The binder covered a surface made almost entirely of β-strands on an Lrp/AsnC family transcriptional regulator from Pseudonocardiaceae, taking in a sheet face and the extended segment near the C-terminus.

Target sequence: MSSQVVVDDIDRRLIDALTVDGRASASVLATKVGLSQTAVTRRLKRLEANGVIGGYTVRVDQRKLGFPVEALIELRFAGRTRPKSMDDAASAMGEVLAVFTVSGNYDALVWVRLRDVAHLTEIIDALRQTAGVVDTRSHVILASHVVRIPS

Starting binder, a 94-residue minibinder: SYAEDMREVVELLKSSDFGLDSVEKIAKIFKKNGLLPDDFSVDRLLSLQFVFTNDPNIVYEIFEYFDEDGKERKVAIKLTLNEDGTIDAAAYHN

Structure prediction before any mutation:
């Protein structure tokens, strides 16, 4: 890090506004902070260049992209530890949203999103091929509710 | 006791005024009972997701939070309603 990273109050306000709406236009941002669009654009480019703004992303509804099946797969392993090869295999699968482990236990829980039930069978078969898996149990997700904590 | 704590969680989930205070209470109960990691804090909680499955006796609670180092973490807690009416909880950490 250089000896000086300058993030002033206007920069913070721009970041806050983009945190709420990542597609906010330079025009909207300029109005919010009392600057010209050109001044806002210069500030954003600096914040991006120095890494204060690390990037932009999207939230995607995977059901609308053809992945309507969501499931949790419980895995049981022989022995006292889950093999690292399982973590590597699961992490390499694009279908895997998360892998959870049990402290002091050998079980794992794999959260997946899939095209259909046949795809679920394929993923279970792939997971079973890794060393140490002795049992699987899958749970198809029927509904979920998310309570998000406001910033 | 554990049994009383799990009963309180179920009562909070059923409450007609379920809200952010209920989420905070549930998280504190789970932490008290060793189901959430030591570095978990309600102050860094991002969301709680309730997941209902094709097994009607099982529900998962998925907490998303920042740890002390600012890294996003998830914990899934499996609640199982047993035949005798007791409730078991098991935690899976990411």
């Amino acid at each position: 890090m250089s000896s000086q990273v300058v993030v002033d109050d206007i920069d913070r306000r721009l970041i806050d506004a983009l945190t709420v709406d990542g597609r906010a236009s330079a025009s909207v941002l300029a109005t919010k902070v009392g600057l010209s669009q050109t001044a806002v654009t210069r500030r954003l480019k600096r914040l991006e260049a120095n890494g204060v703004i690390g990037g932009y992303t999207v939230r995607v509804d995977q059901r609308k992209l053809g992945f309507p099946v969501e499931a949790l797969i419980e895995l049981r392993f022989a022995g006292r530890t889950r093999p690292k090869s399982m973590d590597d295999a699961a992490s390499a699968m694009g279908e895997v949203l998360a892998v959870f482990t049990v402290s002091g236990n050998y079980d794992a829980l794999v959260w997946v999103r899939l095209r259909d039930v046949a795809h679920l069978t394929e993923i279970i078969d792939a997971l079973r091929q890794t060393a140490g898996v002795v049992d699987t149990r899958s749970h198809v997700i029927l509904a979920s509710h998310v309570v998000r904590i406001p910033s | 006791s554990y049994a009383e704590d799990m009963r309180e969680v179920v009562e909070l989930l059923k409450s007609s005024d379920f809200g952010l205070d209920s989420v905070e209470k549930i998280a504190k109960i789970f932490k008290k009972n060793g189901l959430l990691p030591d570095d978990f804090s309600v102050d860094r909680l991002l969301s709680l997701q309730f997941v209902f499955t094709n097994d009607p006796n099982i529900v998962y609670e998925i907490f998303e939070y920042f740890d002390e180092d600012g890294k996003e973490r998830k914990v899934a807690i499996k609640l199982t309603l047993n035949e005798d009416g007791t409730i078991d909880a098991a935690a899976y950490h990411n």

The binder's first strand and following loop, from Leu46 to Asn54, paired through backbone hydrogen bonds with target Val140 to Ile149. Its fourth strand paired with target Thr101. Between them, binder Tyr60, Ile62 and Tyr92 lay against the sheet face, which included target Leu72, Phe100, Leu109 and Trp111.

All structures and binding outcomes here were computed, and none was measured. Each mutant was built on, and compared with, the best design so far, called the baseline. Substitutions always refer to the binder.

## Gln49→Arg

The binder bearing Gln49→Arg was predicted to engage the target more tightly than the starting design. Like glutamine, the arginine on the first strand packed against target Trp111, Ser144 and Val146 and hydrogen-bonded to Ser144. Its long aliphatic stem may have suited this surface well enough to offset the nearby like charge of target Arg148. Binder Phe18 and Leu20 also gained contact with target Val147 and Ile149, respectively. Arg49 was carried forward.

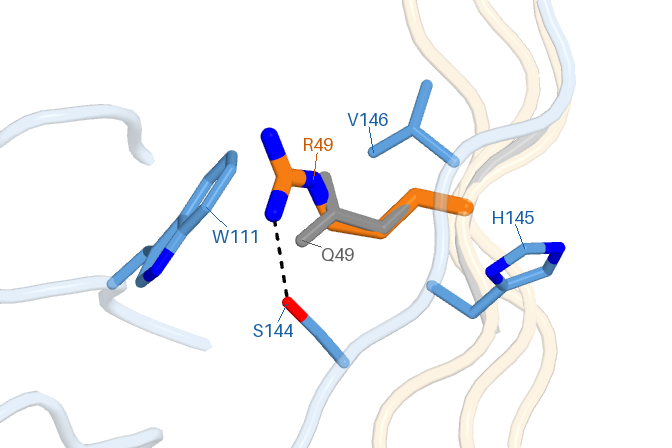
Gln49→Arg, with the old side chain in gray, the new one in orange, and target Trp111, Ser144, His145 and Val146 in blue. Dashes in these pictures mark polar contacts in a single prediction; a bond that most other predictions lack is treated as absent in the text.

## Val23→Glu + Leu45→Ile

Val23→Glu + Leu45→Ile bound more weakly than the baseline in the model. In the second helix, Val23 had packed on target Val147, whereas glutamate only grazed Val147 and Ile149. Loop residue 45 kept its contact with target Ile149. A charge beside this hydrophobic patch was the likelier cost, though it was not tested alone. A new salt bridge between binder Arg49 and target Glu70 did not rescue the mutant.

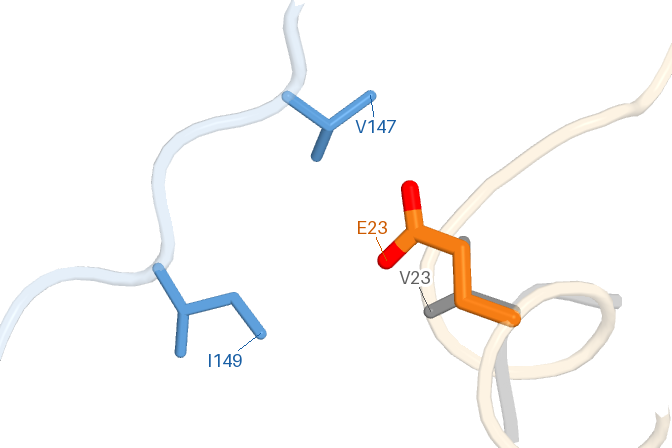
Val23→Glu beside target Val147 and Ile149.

## Leu46→Ile + Tyr92→Lys

Per the model, Leu46→Ile + Tyr92→Lys probably lowered affinity sharply. No reliable complex emerged. Leu46 had contributed a backbone hydrogen bond to target Ile149, while Tyr92 had packed against target Phe100, Thr101, Val102, Ala108 and Leu109. Replacing that ring with a charged chain in largely nonpolar surroundings seemed the greater disturbance, but the two changes were not separated.

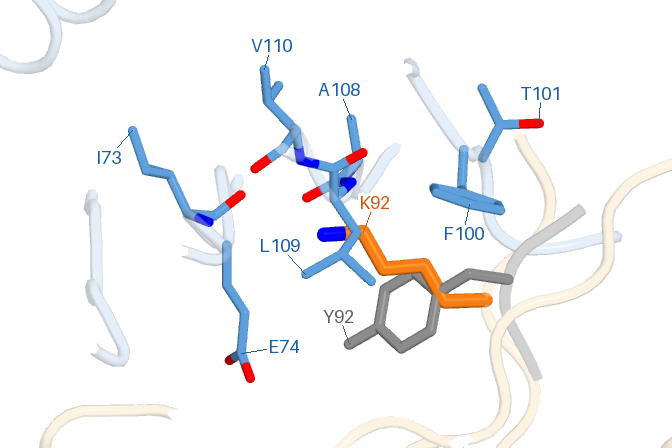
Tyr92→Lys laid onto the baseline pose, near target Phe100, Thr101, Ala108 and Leu109.

## Leu46→Asp

With Leu46→Asp, the binder was expected to engage the target about as tightly as the baseline. The backbone hydrogen bond to target Ile149 survived. Because this residue at the start of the first strand worked through its main chain, its side chain apparently mattered little. The baseline kept Leu46.

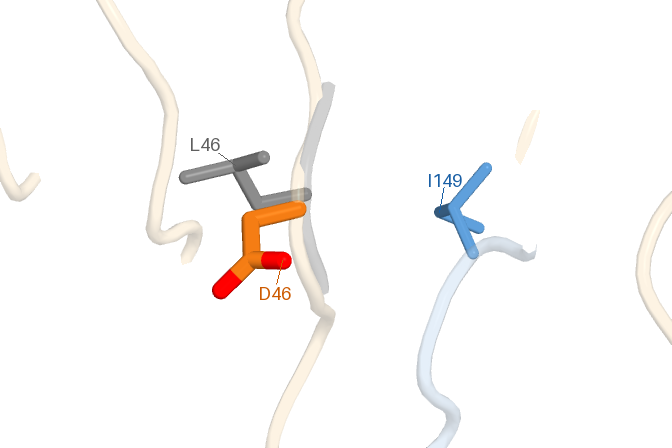
Leu46→Asp next to target Ile149.

## Phe52→Tyr + Tyr92→Glu

Phe52→Tyr + Tyr92→Glu was computed to bind far more weakly than the baseline. The model could not place this mutant with confidence. Phe52 had formed backbone hydrogen bonds with target Leu142 and Ala143 and packed on Ala143. The added hydroxyl may have been unwelcome there, and glutamate at 92 again put a charge where a ring had covered nonpolar residues. Either could have been responsible.

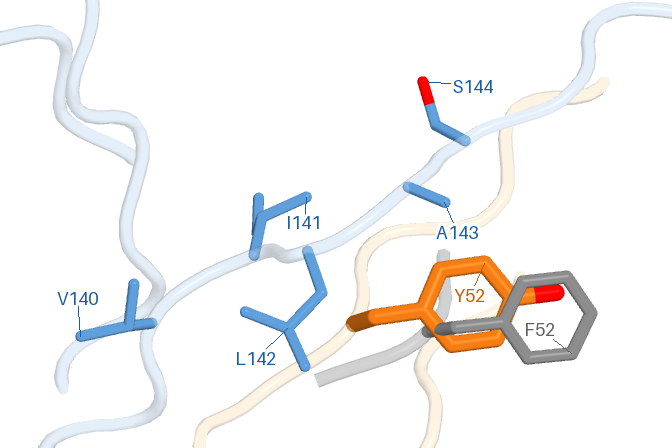
Phe52→Tyr laid onto the baseline pose, alongside target Val140 to Ser144.

## Phe50→Leu + His93→Arg

According to the prediction, Phe50→Leu + His93→Arg probably raised affinity. Leu50 preserved the backbone pairing and packing with target His145, and Arg93 preserved the backbone pairing with target Thr101. The new contacts arose elsewhere, with binder Phe18 on target His145 and binder Leu20 on target Val147. A smaller residue at 50 may have let these neighbors settle closer, but neither substitution could be credited alone. Both joined the baseline.

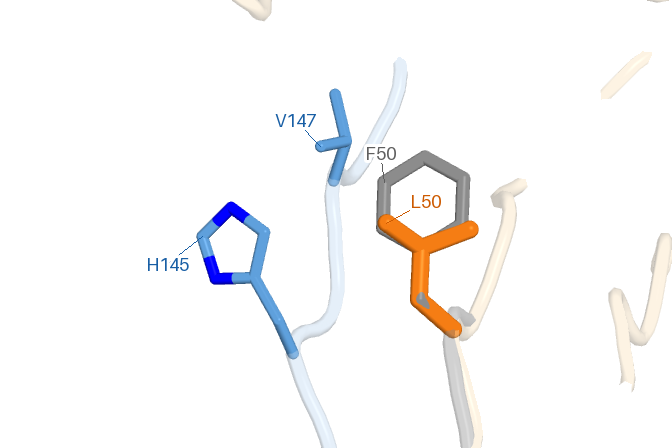
Phe50→Leu beside target His145 and Val147.

## Ile58→Val + Tyr92→Phe

The binder bearing Ile58→Val + Tyr92→Phe was modelled as engaging the target about as tightly as the baseline. On the second strand, Val58 packed against target His139, which isoleucine had only brushed. Phe92 retained tyrosine's contacts with target Phe100, Val102, Ala108 and Leu109, suggesting that the ring mattered more than the hydroxyl. Neither change was kept.

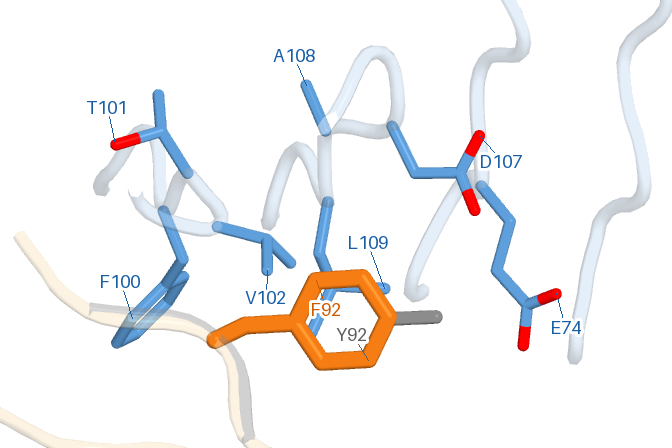
Tyr92→Phe among target Phe100, Val102, Ala108 and Leu109.

## Val51→Met + Ala90→Ile

Val51→Met + Ala90→Ile bound more strongly than the baseline in the calculation. Val51 had packed only on target Ile141, but the longer, flexible methionine also reached target Glu70, Leu72 and Trp111. On the fourth strand, Ile90 made marginal contact with target Val102, and Tyr92 picked up target Thr101. Binder Arg49 lost its contact with target Ser144, and Leu50 its packing on target His145. Methionine's wider coverage was the plausible source of the gain, although it was not isolated. Both substitutions were carried forward.

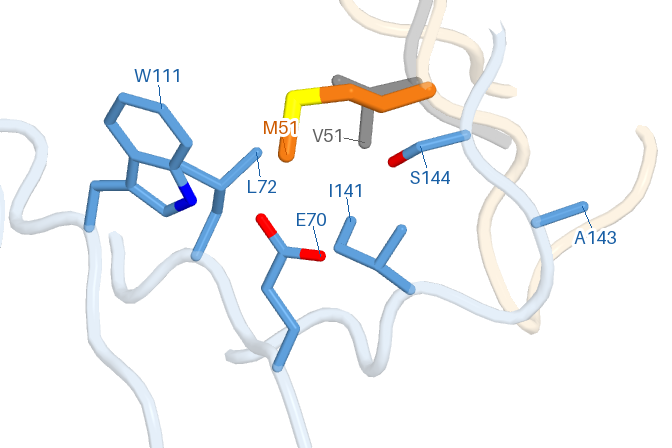
Val51→Met with target Glu70, Leu72, Trp111 and Ile141.

## Phe52→His + Val75→Ile

Per the model, Phe52→His + Val75→Ile probably reduced affinity greatly. No dependable binding geometry was found. Val75, on the third strand, had scarcely met target Phe100, whereas Phe52 lay within the strand pairing and against target Ala143. A polar ring may have fitted that spot poorly, though this mutant alone could not assign the loss.

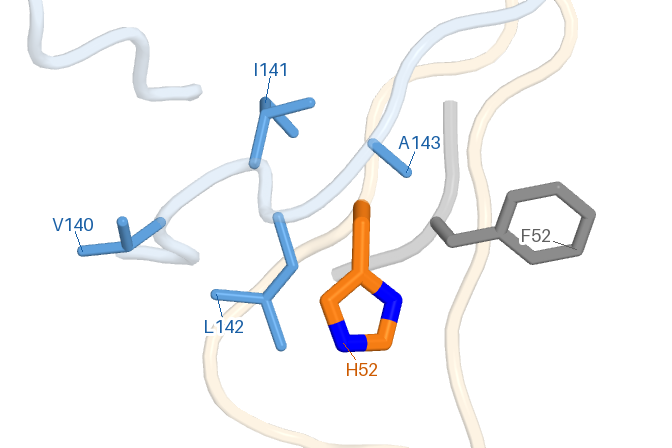
Phe52→His laid onto the baseline pose, alongside target Val140 to Ala143.

## Leu46→Asp + Val75→Ile

Leu46→Asp + Val75→Ile was predicted to hold the target about as tightly as the baseline. Asp46 kept the backbone bond to target Ile149, and Ile75 stayed at the fringe of target Phe100, while binder Ile62 lost its packing on that ring. The tolerance of Ile75 here pointed to His52 as the likelier problem in the preceding mutant. The baseline was unchanged.

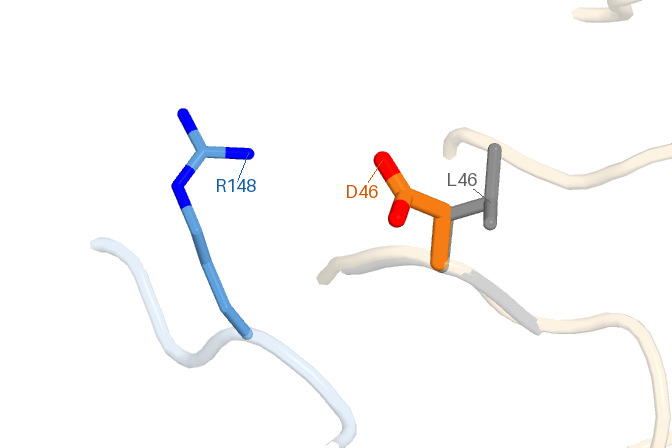
Leu46→Asp near target Arg148, with the baseline binder laid onto the new pose.

## Asp21→Ser + Leu46→Asp

Asp21→Ser + Leu46→Asp matched the baseline in computed binding strength and was not adopted. Residue 21, in the second helix, had no stable target contact in either form. Asp46 added a salt bridge with target Arg148 to its backbone bond with Ile149. An ion pair at the edge of an interface competes with water, which may explain the lack of benefit.

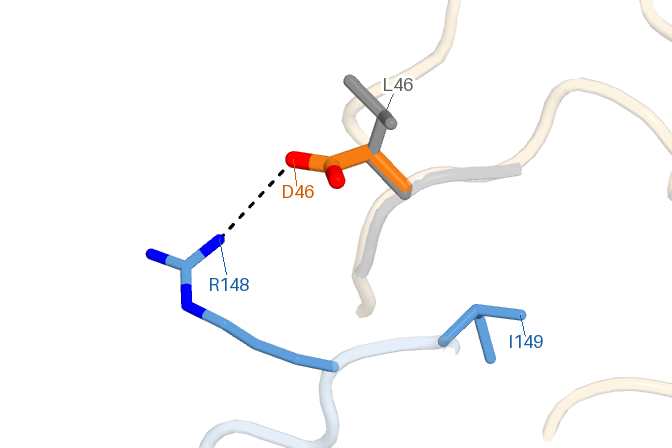
Leu46→Asp with target Arg148 and Ile149.

## Leu50→Val + Arg93→Ser

In the model, Leu50→Val + Arg93→Ser probably left affinity unaltered. Val50 and Ser93 maintained the backbone hydrogen bonds to target His145 and Thr101, respectively. Both positions evidently accepted smaller side chains, so the earlier gain was unlikely to have required arginine at 93. Leu50 and Arg93 stayed in the baseline.

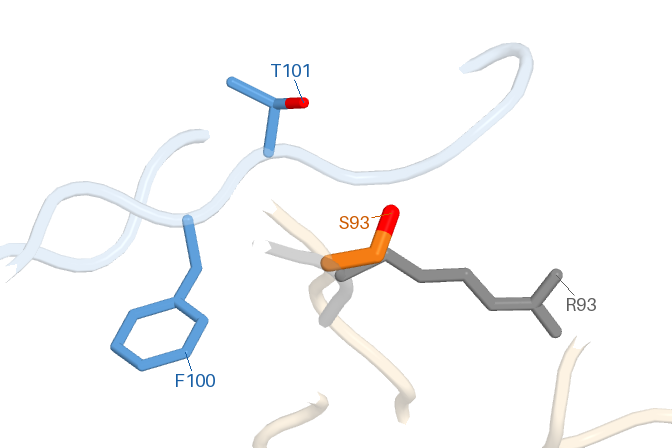
Arg93→Ser beside target Phe100 and Thr101.

## Glu24→Asp + Leu46→Asp

The binder bearing Glu24→Asp + Leu46→Asp was expected to engage the target much as the baseline did, and did not replace it. Helix residue 24 made no lasting target contact before or after. Asp46 paired with the backbone of target Ile149, this time without the salt bridge to Arg148.

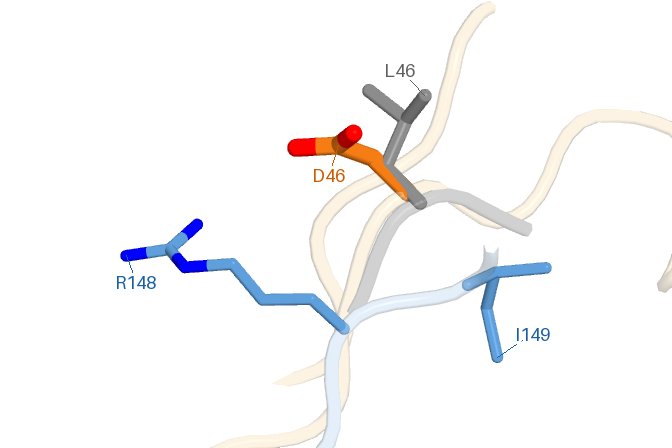
Leu46→Asp near target Arg148 and Ile149.

## Leu48→Arg + Arg49→Glu

Leu48→Arg + Arg49→Glu was predicted to bind far more weakly than the baseline. The first strand moved to a different patch. Residue 48 gave up backbone pairing with target Val147 for hydrogen bonds to target Tyr106 and Thr136 and a salt bridge with Asp135. Residue 49 left target Trp111 and Val146 to pack on Ile124 and form a salt bridge with Arg128. Binder Phe18 and Leu20 lost target Val147, and Met51 lost target Leu72. The new ion pairs were apparently a poor exchange for the original pairing and hydrophobic packing.

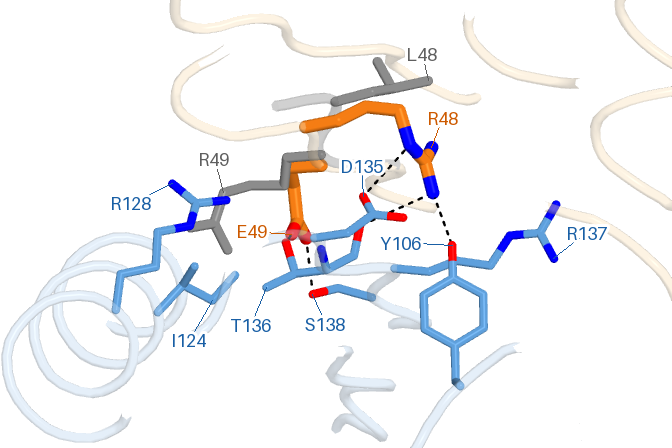
Leu48→Arg + Arg49→Glu with target Tyr106, Ile124, Arg128, Asp135 and Thr136, the baseline binder being laid onto the new pose.

## Asn54→Ser + Tyr60→Val

Per the model, Asn54→Ser + Tyr60→Val probably caused a large drop in affinity. The mutant had no convincing docked position. Asn54, just past the first strand, had hydrogen-bonded to the backbone of target Val140 and packed on Val140 and Leu142. Tyr60 had covered target Leu72, Leu109 and His139 and hydrogen-bonded to Glu74. The shorter side chains presumably could not reach these partners, but the share of each was unknown.

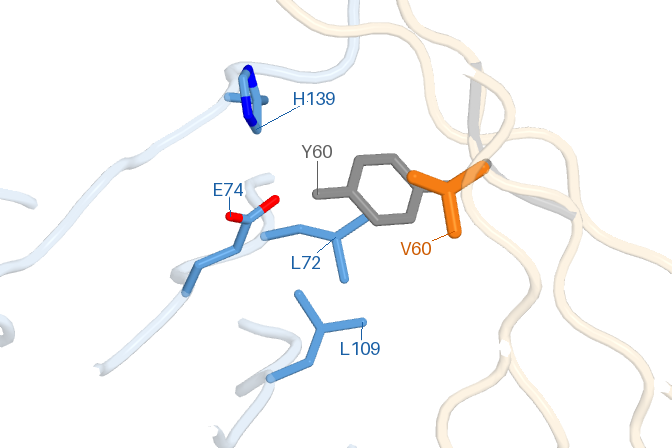
Tyr60→Val laid onto the baseline pose, facing target Leu72, Glu74, Leu109 and His139.

## Leu50→Val + Lys78→Met

With Leu50→Val + Lys78→Met, modelled binding was about as tight as the baseline's. Val50 again paired with target His145, and binder Arg49 regained its hydrogen bond to target Ser144. On the third strand, Met78 still packed on target Glu74 but shed both lysine's salt bridge to it and the like-charge approach to target Arg137. Those effects may have cancelled. Neither substitution was retained.

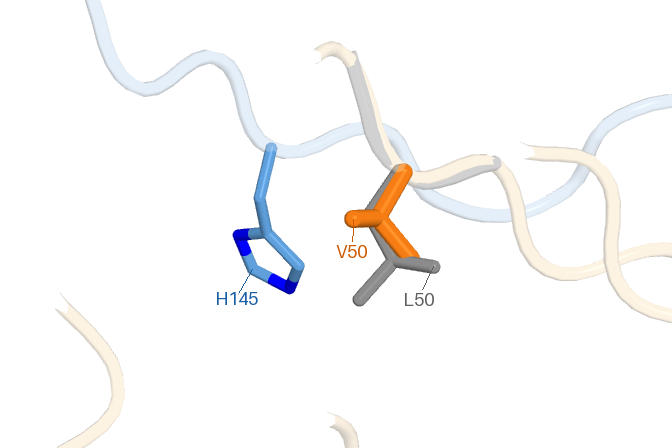
Leu50→Val beside target His145.

## Leu46→Asp on the current baseline

Leu46→Asp alone was again computed to bind about as strongly as the baseline. The backbone bond to target Ile149 persisted with either side chain, so the intervening changes had apparently not made this position more selective. Leu46 remained.

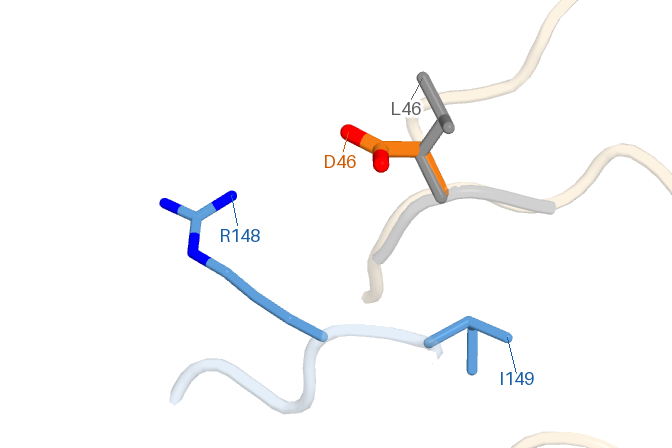
Leu46→Asp alongside target Arg148 and Ile149.

## Phe52→Ala + Val75→Leu

According to the model, Phe52→Ala + Val75→Leu probably did not alter affinity. Ala52 lost the packing on target Ala143 but kept the backbone bonds to Leu142 and Ala143, and Leu75 only skimmed target Phe100. The phenylalanine ring thus appeared dispensable. If residue 52 contributed to the failures with tyrosine and histidine, the cause was more likely an added bulky polar group than the absence of phenylalanine. The baseline stood.

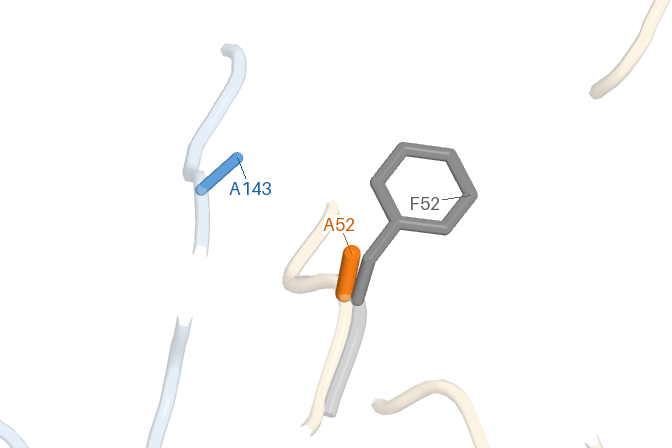
Phe52→Ala next to target Ala143.

## What the predictions favored

The best design overall carried Gln49→Arg + Phe50→Leu + Val51→Met + Ala90→Ile + His93→Arg. It had a confidently modelled interface and was predicted to bind far better than the starting design.

Final binder: SYAEDMREVVELLKSSDFGLDSVEKIAKIFKKNGLLPDDFSVDRLLSLRLMFTNDPNIVYEIFEYFDEDGKERKVAIKLTLNEDGTIDAIAYRN

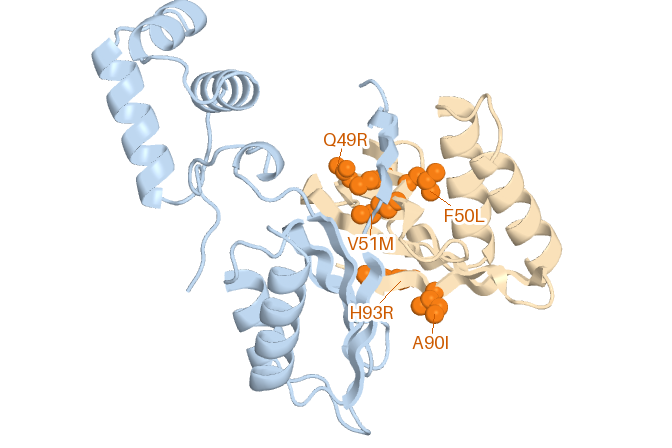
The final complex, with the target in pale blue, the binder in pale orange, and side chains that differ from the start as orange spheres.

The predictions favored a binder that kept its backbone paired with target Val140 to Ile149 and with Thr101. Binder positions 46, 50, 52 and 93 served mainly that purpose and accepted other side chains, including Asp46, Val50, Ala52 and Ser93, without predicted gain.

Side chains seemed to matter most over the target's nonpolar patches. The model preferred arginine to glutamine at binder position 49, against target Trp111 and Val146, the only gain traced to a single substitution. It also favored designs with a long hydrophobic residue such as methionine at 51, reaching target Leu72, and with tyrosine or phenylalanine at 92, over target Phe100 and Leu109. Binder Phe18, Leu20 and Val23 supplied nonpolar cover for target Val147, and Asn54 and Tyr60 looked worth preserving for their combined packing and hydrogen bonds.

The changes to avoid were all inferred from paired substitutions: a charge at binder position 92 or 23, a polar ring at 52, Arg48 together with Glu49, and shortening both 54 and 60. No mutant that added a salt bridge improved predicted binding, so the model favored intact strand pairing and broad hydrophobic coverage over extra charge pairs.